Substitutions in a nanobody designed against a Bacteroides cellulosilyticus alpha/beta hydrolase

Target hydrolase sequence: KKTLSDAEQAIRMIRQHAKEWGINPNQVGVMGASAGGHLAASLSTLYSSDETRPDFQILLYPVISMVPGITHGGSRKNLLGDNPTKELEDAYSLERRVSPRSPQAFIVLSADDGAVPPMNSIGYFLALNQQKVPVSMHIYPIGGHGWGFRDNFTYKRQWTEELEKWLRDGVKFEKK

Starting nanobody, numbered sequentially along the chain: EVQLVESGGGLVQAGGSLRLSCVASGINVEIDMLAWYRQPPGNERDWVATILFVFATYADSVKGRFTVSRDNAKNTLYLQMNSLEPEDTATYYCWDYKSDIWGQGTLVTVSS

Here is the predicted structure of the unmutated complex.
Amino acid sequence: KKTLSDAEQAIRMIRQHAKEWGINPNQVGVMGASAGGHLAASLSTLYSSDETRPDFQILLYPVISMVPGITHGGSRKNLLGDNPTKELEDAYSLERRVSPRSPQAFIVLSADDGAVPPMNSIGYFLALNQQKVPVSMHIYPIGGHGWGFRDNFTYKRQWTEELEKWLRDGVKFEKK
Amino acid sequence: EVQLVESGGGLVQAGGSLRLSCVASGINVEIDMLAWYRQPPGNERDWVATILFVFATYADSVKGRFTVSRDNAKNTLYLQMNSLEPEDTATYYCWDYKSDIWGQGTLVTVSS
Repeated sequence: KKTLSDAEQAIRMIRQHAKEWGINPNQVGVMGASAGGHLAASLSTLYSSDETRPDFQILLYPVISMVPGITHGGSRKNLLGDNPTKELEDAYSLERRVSPRSPQAFIVLSADDGAVPPMNSIGYFLALNQQKVPVSMHIYPIGGHGWGFRDNFTYKRQWTEELEKWLRDGVKFEKK
Repeated sequence: EVQLVESGGGLVQAGGSLRLSCVASGINVEIDMLAWYRQPPGNERDWVATILFVFATYADSVKGRFTVSRDNAKNTLYLQMNSLEPEDTATYYCWDYKSDIWGQGTLVTVSS
């Protein structure tokens, strides 16, 4: 898709200018929430080259699947149209596109999310784990959808502290 | 090998209830993502309900009337259908998300 191609170009530009901009080209991640989570996960599963492959992904209550009953209907319609083929659904159901080279992931969501079913995150987690991709997932009991960094989200401290720990200790940049 | 076998279909009067079963092998109904679909006569398959762990989602047309559940000891998925309407007439299929395997289906006919 055109949007994915633009996002890949952004990653490519960041890496090409990494020394100039003081950036570590081996520590370029993506972060997305809700529908933006689908784009972030698309960069992580459908990347066209090692240069456009993110080193890690951070997903907040993301849309992942395009399968009815799992997906967010509005996102599915916007991306695939009204009557997509099964092939198109499978191509953009990112839990089906995970490979062993998919970037390590940090996922957060609320169990009571009424907009994006938790099955999106759980399905992606299971697919990543089956491929031996390191993945951390935190599900909070309440909060609904779209809370992000809002101070009134009950579990803001918990999830942001877990992300900090993950970035420091969990994301693997170590030698093998 | 994944196998899904639906049963429990039949003829029922409008307003009645029916419970469908999907006996599974090769998967674990407790932890695997499973769904019910239905195919009305002469139409395409329509999504009905999905279950994964404690999470269940339902098509708008069946919310409040249909409930998915499972019996882990029997490795069986259920669809409890209440307040049935003639529009619910269809062949009902169990579907395993991971393997993309379908059962053979069980016919439900709702008479007015």

All structures and binding outcomes described here were computed, and none was measured.

Variant 1. For T50->G/Y97->I/D100->N, predicted binding was greatly weakened relative to the starting design, which remained the current lead. In the binder's CDR2, T50 had rested against target M119. In CDR3, Y97 had packed against target I70, E95 and R96 and hydrogen-bonded to the last two, while D100 had formed a salt bridge with target K86. The variant could not be placed reliably, perhaps because packing, a hydroxyl and a charge were removed together.

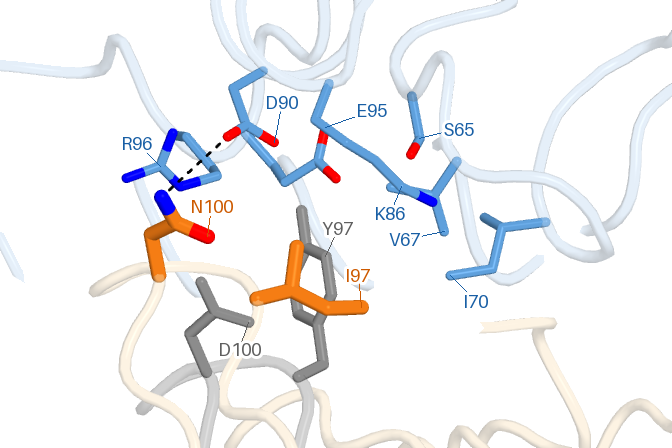
Y97->I/D100->N near target I70, K86, E95 and R96, with old side chains in gray, new ones in orange and target residues in blue. Throughout, dashed lines are the polar contacts of just the one model drawn; the description keeps to bonds found in a majority of the models.

Variant 2. The modelled interaction of T50->P/L52->I/Y97->A lost much strength against the current lead, and its binding geometry was uncertain. Binder L52 had covered M119 and I122, a hydrophobic patch on a target helix. Isoleucine changed the shape at that position, proline may have distorted the CDR2 backbone, and alanine could not replace the side-chain hydrogen bond to target E95.

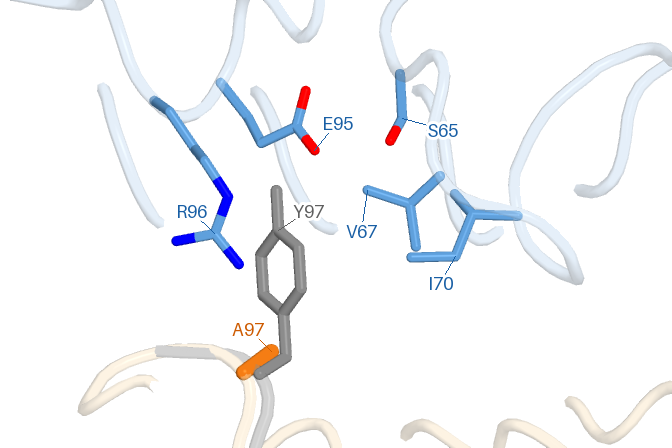
Y97->A, laid onto the earlier design's pose, near target I70, E95 and R96.

Variant 3. All told, T57->N/K98->F was predicted to bind far more weakly and was not kept. Binder T57 had hydrogen-bonded to the backbone of target G69 and packed against P117 and M119, whereas binder K98 had only grazed target R96 and Q130. No dependable pose emerged, and the old contacts alone did not explain so large a loss.

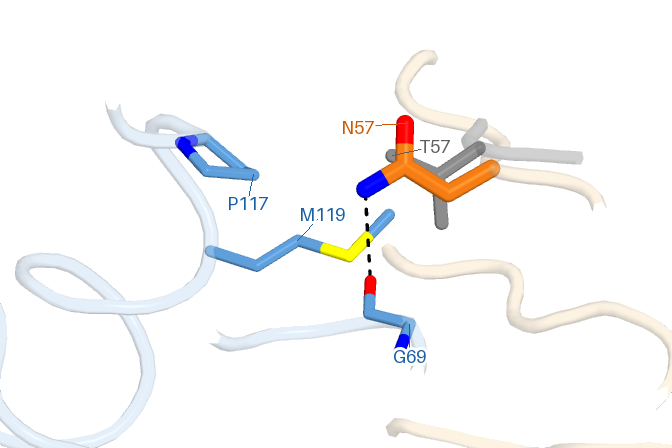
T57->N near target G69, P117 and M119.

Variant 4. With L52->F/D100->L, computed binding fell far below that of the current lead, and no clear pose was found. Phenylalanine may have been too bulky for the place that binder L52 occupied against target M119 and I122. Leucine at binder position 100 had no charge to pair with target K86.

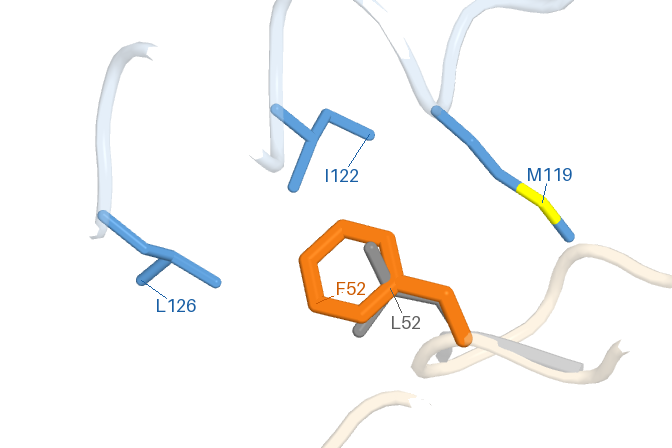
L52->F, laid onto the earlier design's pose, near target M119, I122 and L126.

Variant 5. The interaction of F55->H/T57->L/D100->E was predicted to be much weaker than that of the current lead. Binder F55 had lain across target A111, P118, M119 and I122, a nonpolar surface probably less suited to histidine. Leucine offered no side-chain hydrogen bond to target G69, and glutamate kept the charge facing K86 but lengthened its reach. The new contacts could not be established.

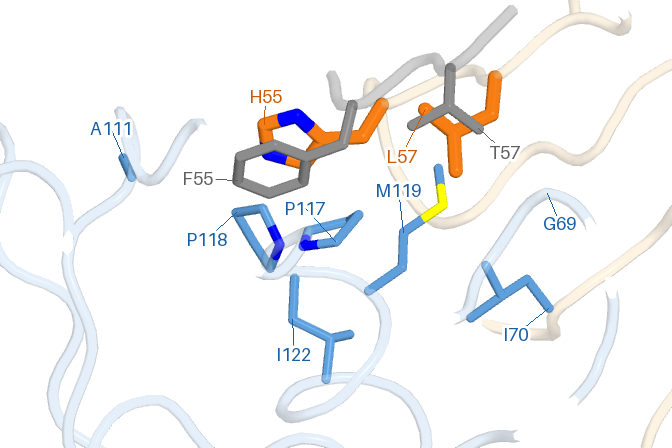
F55->H/T57->L near target G69, A111, P118, M119 and I122.

Variant 6. Overall, F53->W/Y97->S was expected to bind far more weakly, and its placement was unresolved. Tryptophan enlarged the binder's CDR2 ring that had touched target I122. Serine retained a hydroxyl but was probably too short to reach target E95 as Y97 had.

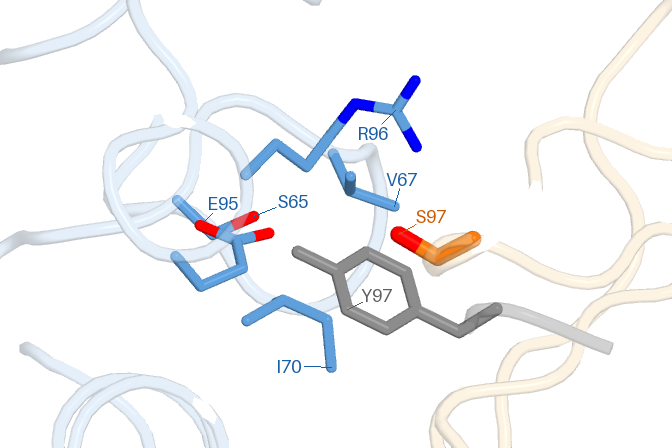
Y97->S near target I70, E95 and R96.

Variant 7. For L52->P/F53->I/F55->M, predicted binding was weakened, and the current lead stood. All three original binder residues had packed against target I122. Their replacements were also nonpolar yet gave no trustworthy pose, suggesting that this patch depended on side-chain shape or loop conformation as well as hydrophobicity.

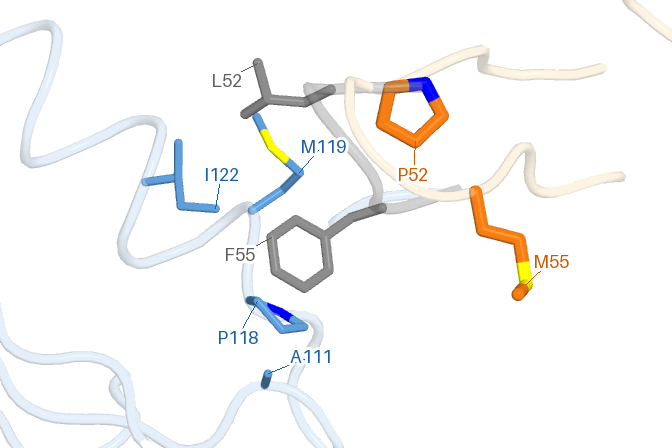
L52->P/F55->M near target A111, P118, M119 and I122.

Variant 8. The modelled interaction of A56->T/T57->N gained strength, and this variant became the current lead. Binder T56 only brushed target M119, as alanine had. Binder N57 preserved the hydrogen bond to the G69 backbone but gave up the packing against P117 and M119, so the contacts did not account for the gain. Since N57 had also appeared in variant 3, its effect apparently depended on the accompanying substitution.

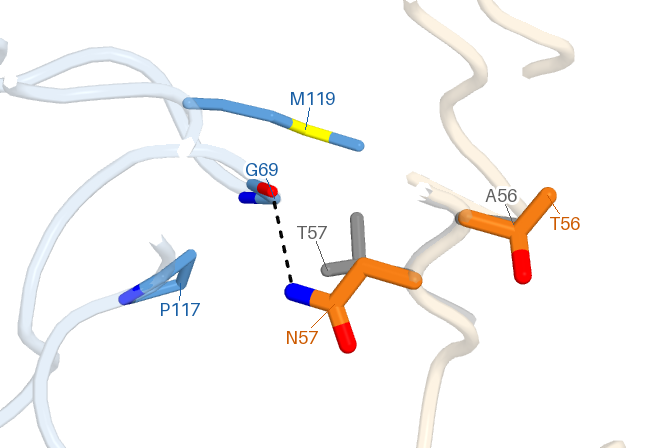
A56->T/T57->N near target G69, P117 and M119.

Variant 9. Taken together, L52->G/F55->Y was predicted to bind much more weakly than the current lead. Glycine removed the binder side chain covering target M119 and I122, and tyrosine brought a hydroxyl toward the nonpolar surface around A111 and P118. Either might explain why no convincing pose was obtained.

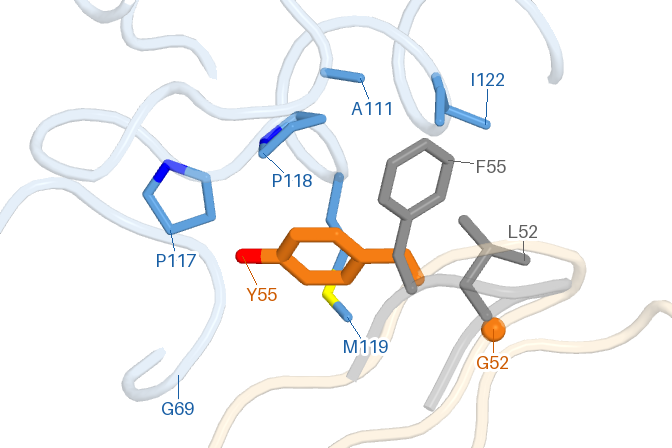
L52->G/F55->Y, laid onto the earlier design's pose, near target A111, P118, M119 and I122.

Variant 10. With W95->E/K98->L, computed binding was weakened, and the pair was not retained. In CDR3, E95 of the binder traded tryptophan's packing against target V67 for a salt bridge with target R96, while L98 reached target E95, L126 and A127. Elsewhere, binder D46 paired with target K86, binder W47 met V67, and binder M33 moved from I70 to M119. Binder F55, however, lost target A111 and M119. The new contacts may not have compensated for this disturbance of the hydrophobic packing.

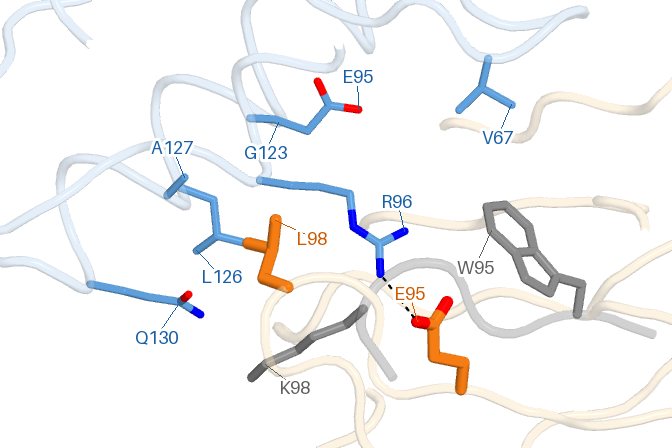
W95->E/K98->L near target V67, E95, R96, L126 and A127.

Variant 11. The interaction of M33->I/Y97->N/K98->F was predicted to gain strength, and the variant became the current lead. In CDR1, I33 maintained the contact with target I70. Binder N97 lost I70 and the backbone hydrogen bond to R96, but still hydrogen-bonded to target E95 and packed against R96. Binder F98 settled against target E95, G123 and L126, where lysine had made little contact. Binder L52 also reached L126, and D100 gained packing and a salt bridge with R96. Wider coverage of the target helices plausibly helped, although F98 had not sufficed in variant 3 and no substitution could be credited alone.

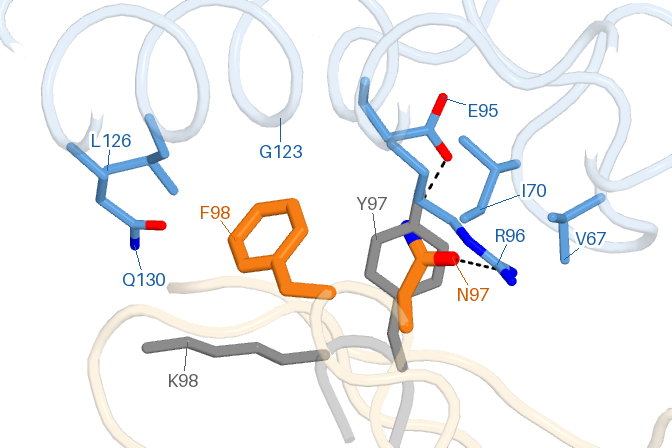
Y97->N/K98->F near target I70, E95, R96, G123 and L126.

Variant 12. All told, F55->L/N57->D/F98->D was expected to bind far more weakly than the current lead, and it had no well-defined pose. The binder lost rings that had covered target P118, M119, I122 and L126. Aspartate at 57 probably could not donate a hydrogen bond to the G69 backbone, and aspartate at 98 may have been repelled by target E95.

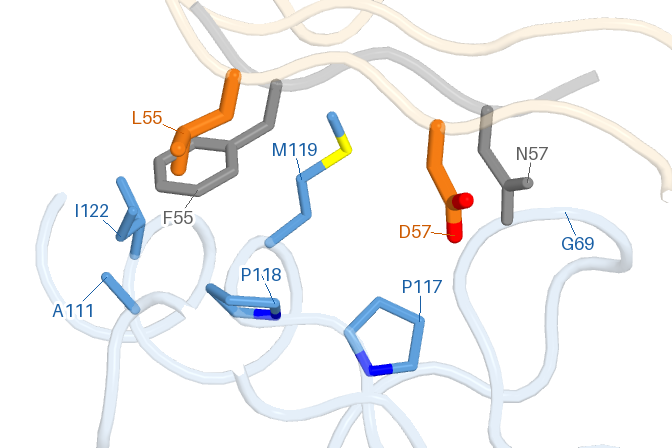
F55->L/N57->D near target G69, P118, M119 and I122.

Variant 13. For I33->V/N57->F/D100->Q, predicted binding was sharply weakened, leaving the current lead in place. Valine shortened the binder side chain touching target I70, and phenylalanine lacked the polar group for G69. Glutamine removed a like charge near target D90 but also the charge that paired with K86 and R96. These losses seemed the likely cause, though the complex could not be modelled with confidence.

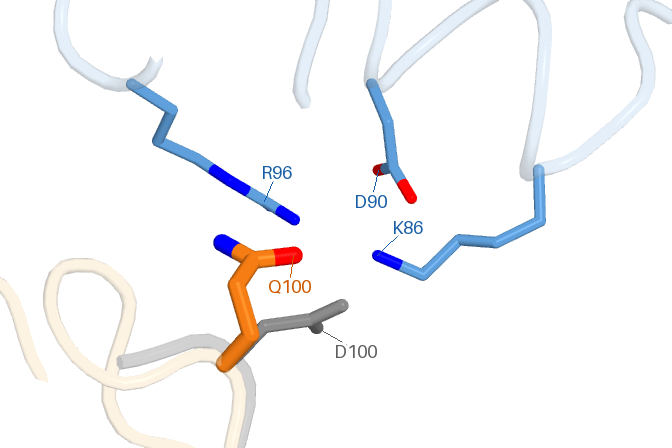
D100->Q, laid onto the earlier design's pose, near target K86, D90 and R96.

Variant 14. The computed interaction of V54->G/N97->Y lost much strength against the current lead, and the pose was indeterminate. Binder V54 had made no stable target contact, and tyrosine at 97 had bonded to target E95 in earlier leads. Glycine may have loosened CDR2, or tyrosine may have fitted poorly beside binder F98, but the two effects could not be separated.

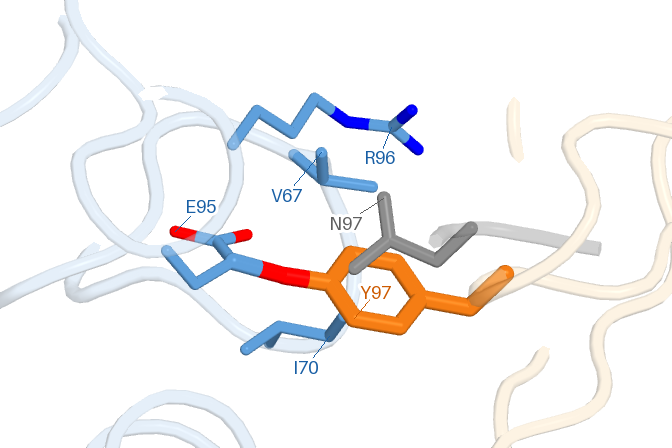
N97->Y near target V67, I70, E95 and R96.

Variant 15. Overall, L52->K/F53->Y/F55->N was predicted to bind far more weakly and was set aside. The three original CDR2 residues had together covered target P118, M119, I122 and L126. Burying a charge and two polar groups there would probably have been costly, consistent with the absence of a credible pose.

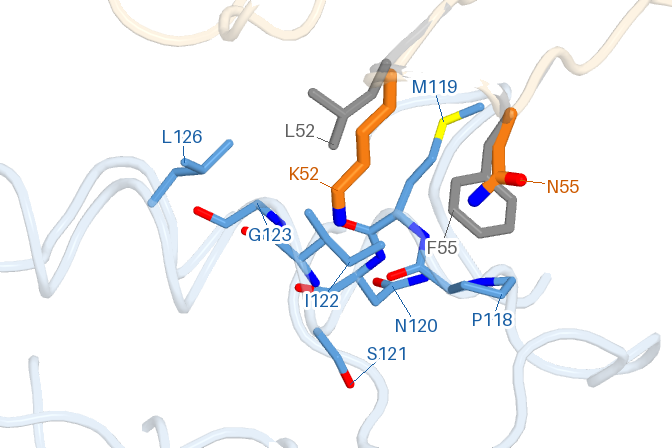
L52->K/F55->N, laid onto the earlier design's pose, near target P118, M119, I122 and L126.

Variant 16. With N28->D/D32->T, predicted binding improved, and the variant became the current lead. Neither CDR1 position held a persistent target contact before or after. Binder W95 gained packing against target R96 and binder N97 regained a backbone hydrogen bond to it, while D100 stopped packing against R96 but kept the salt bridge. The benefit was presumably indirect, perhaps arising from a small shift in the loops.

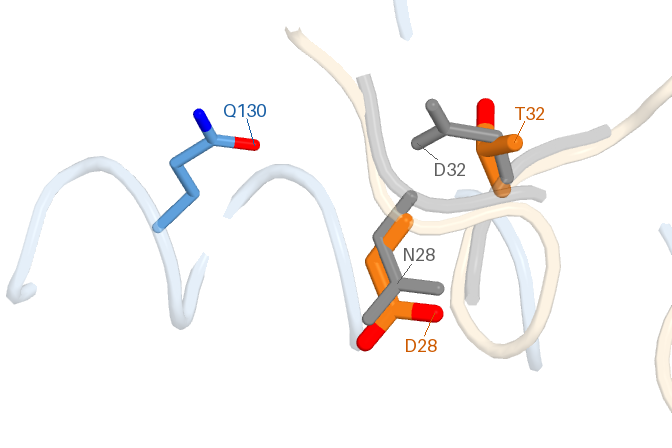
N28->D/D32->T with target Q130.

The best design overall was variant 16, carrying N28->D/D32->T/M33->I/A56->T/T57->N/Y97->N/K98->F. It was predicted to bind far better than the starting design, with moderate confidence in its interface.

Final nanobody sequence: EVQLVESGGGLVQAGGSLRLSCVASGIDVEITILAWYRQPPGNERDWVATILFVFTNYADSVKGRFTVSRDNAKNTLYLQMNSLEPEDTATYYCWDNFSDIWGQGTLVTVSS

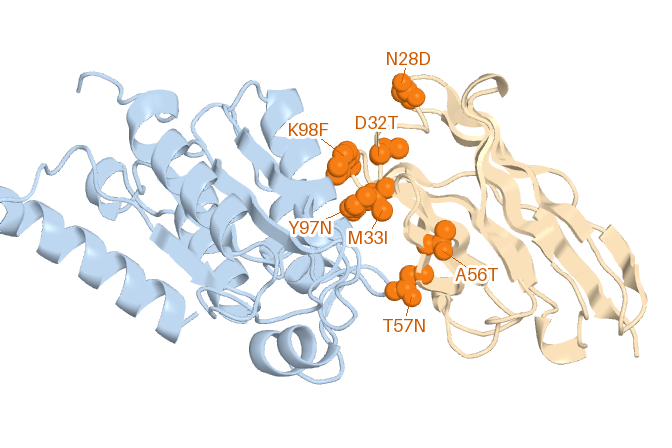
The final complex, with the target in pale blue, the binder in pale orange and side chains that differ from the start as orange spheres.

Because substitutions were always made in groups, the preferences at single positions remained inferences. The predictions favored close nonpolar coverage of the target helix bearing P118, M119, I122 and L126, supplied by binder L52, F53, F55 and F98 alongside T50. On the target's V67 to I70 loop, they favored hydrophobic contacts from binder I33, W47 and W95, and a small hydrogen-bonding residue at 57, such as asparagine or threonine, facing the G69 backbone. At the charged edge of the site, they favored asparagine at binder 97, or tyrosine in the earlier leads, to bond with target E95 and R96, and aspartate at binder 100 to pair with K86 and R96.

The predictions argued against altering binder L52, F53, F55 or D100, since every variant that did so fared worse, even with similar side chains. They also disfavored variants with glycine or proline in CDR2, with leucine, phenylalanine or aspartate at 57, or with charged or polar groups facing the target's hydrophobic helix.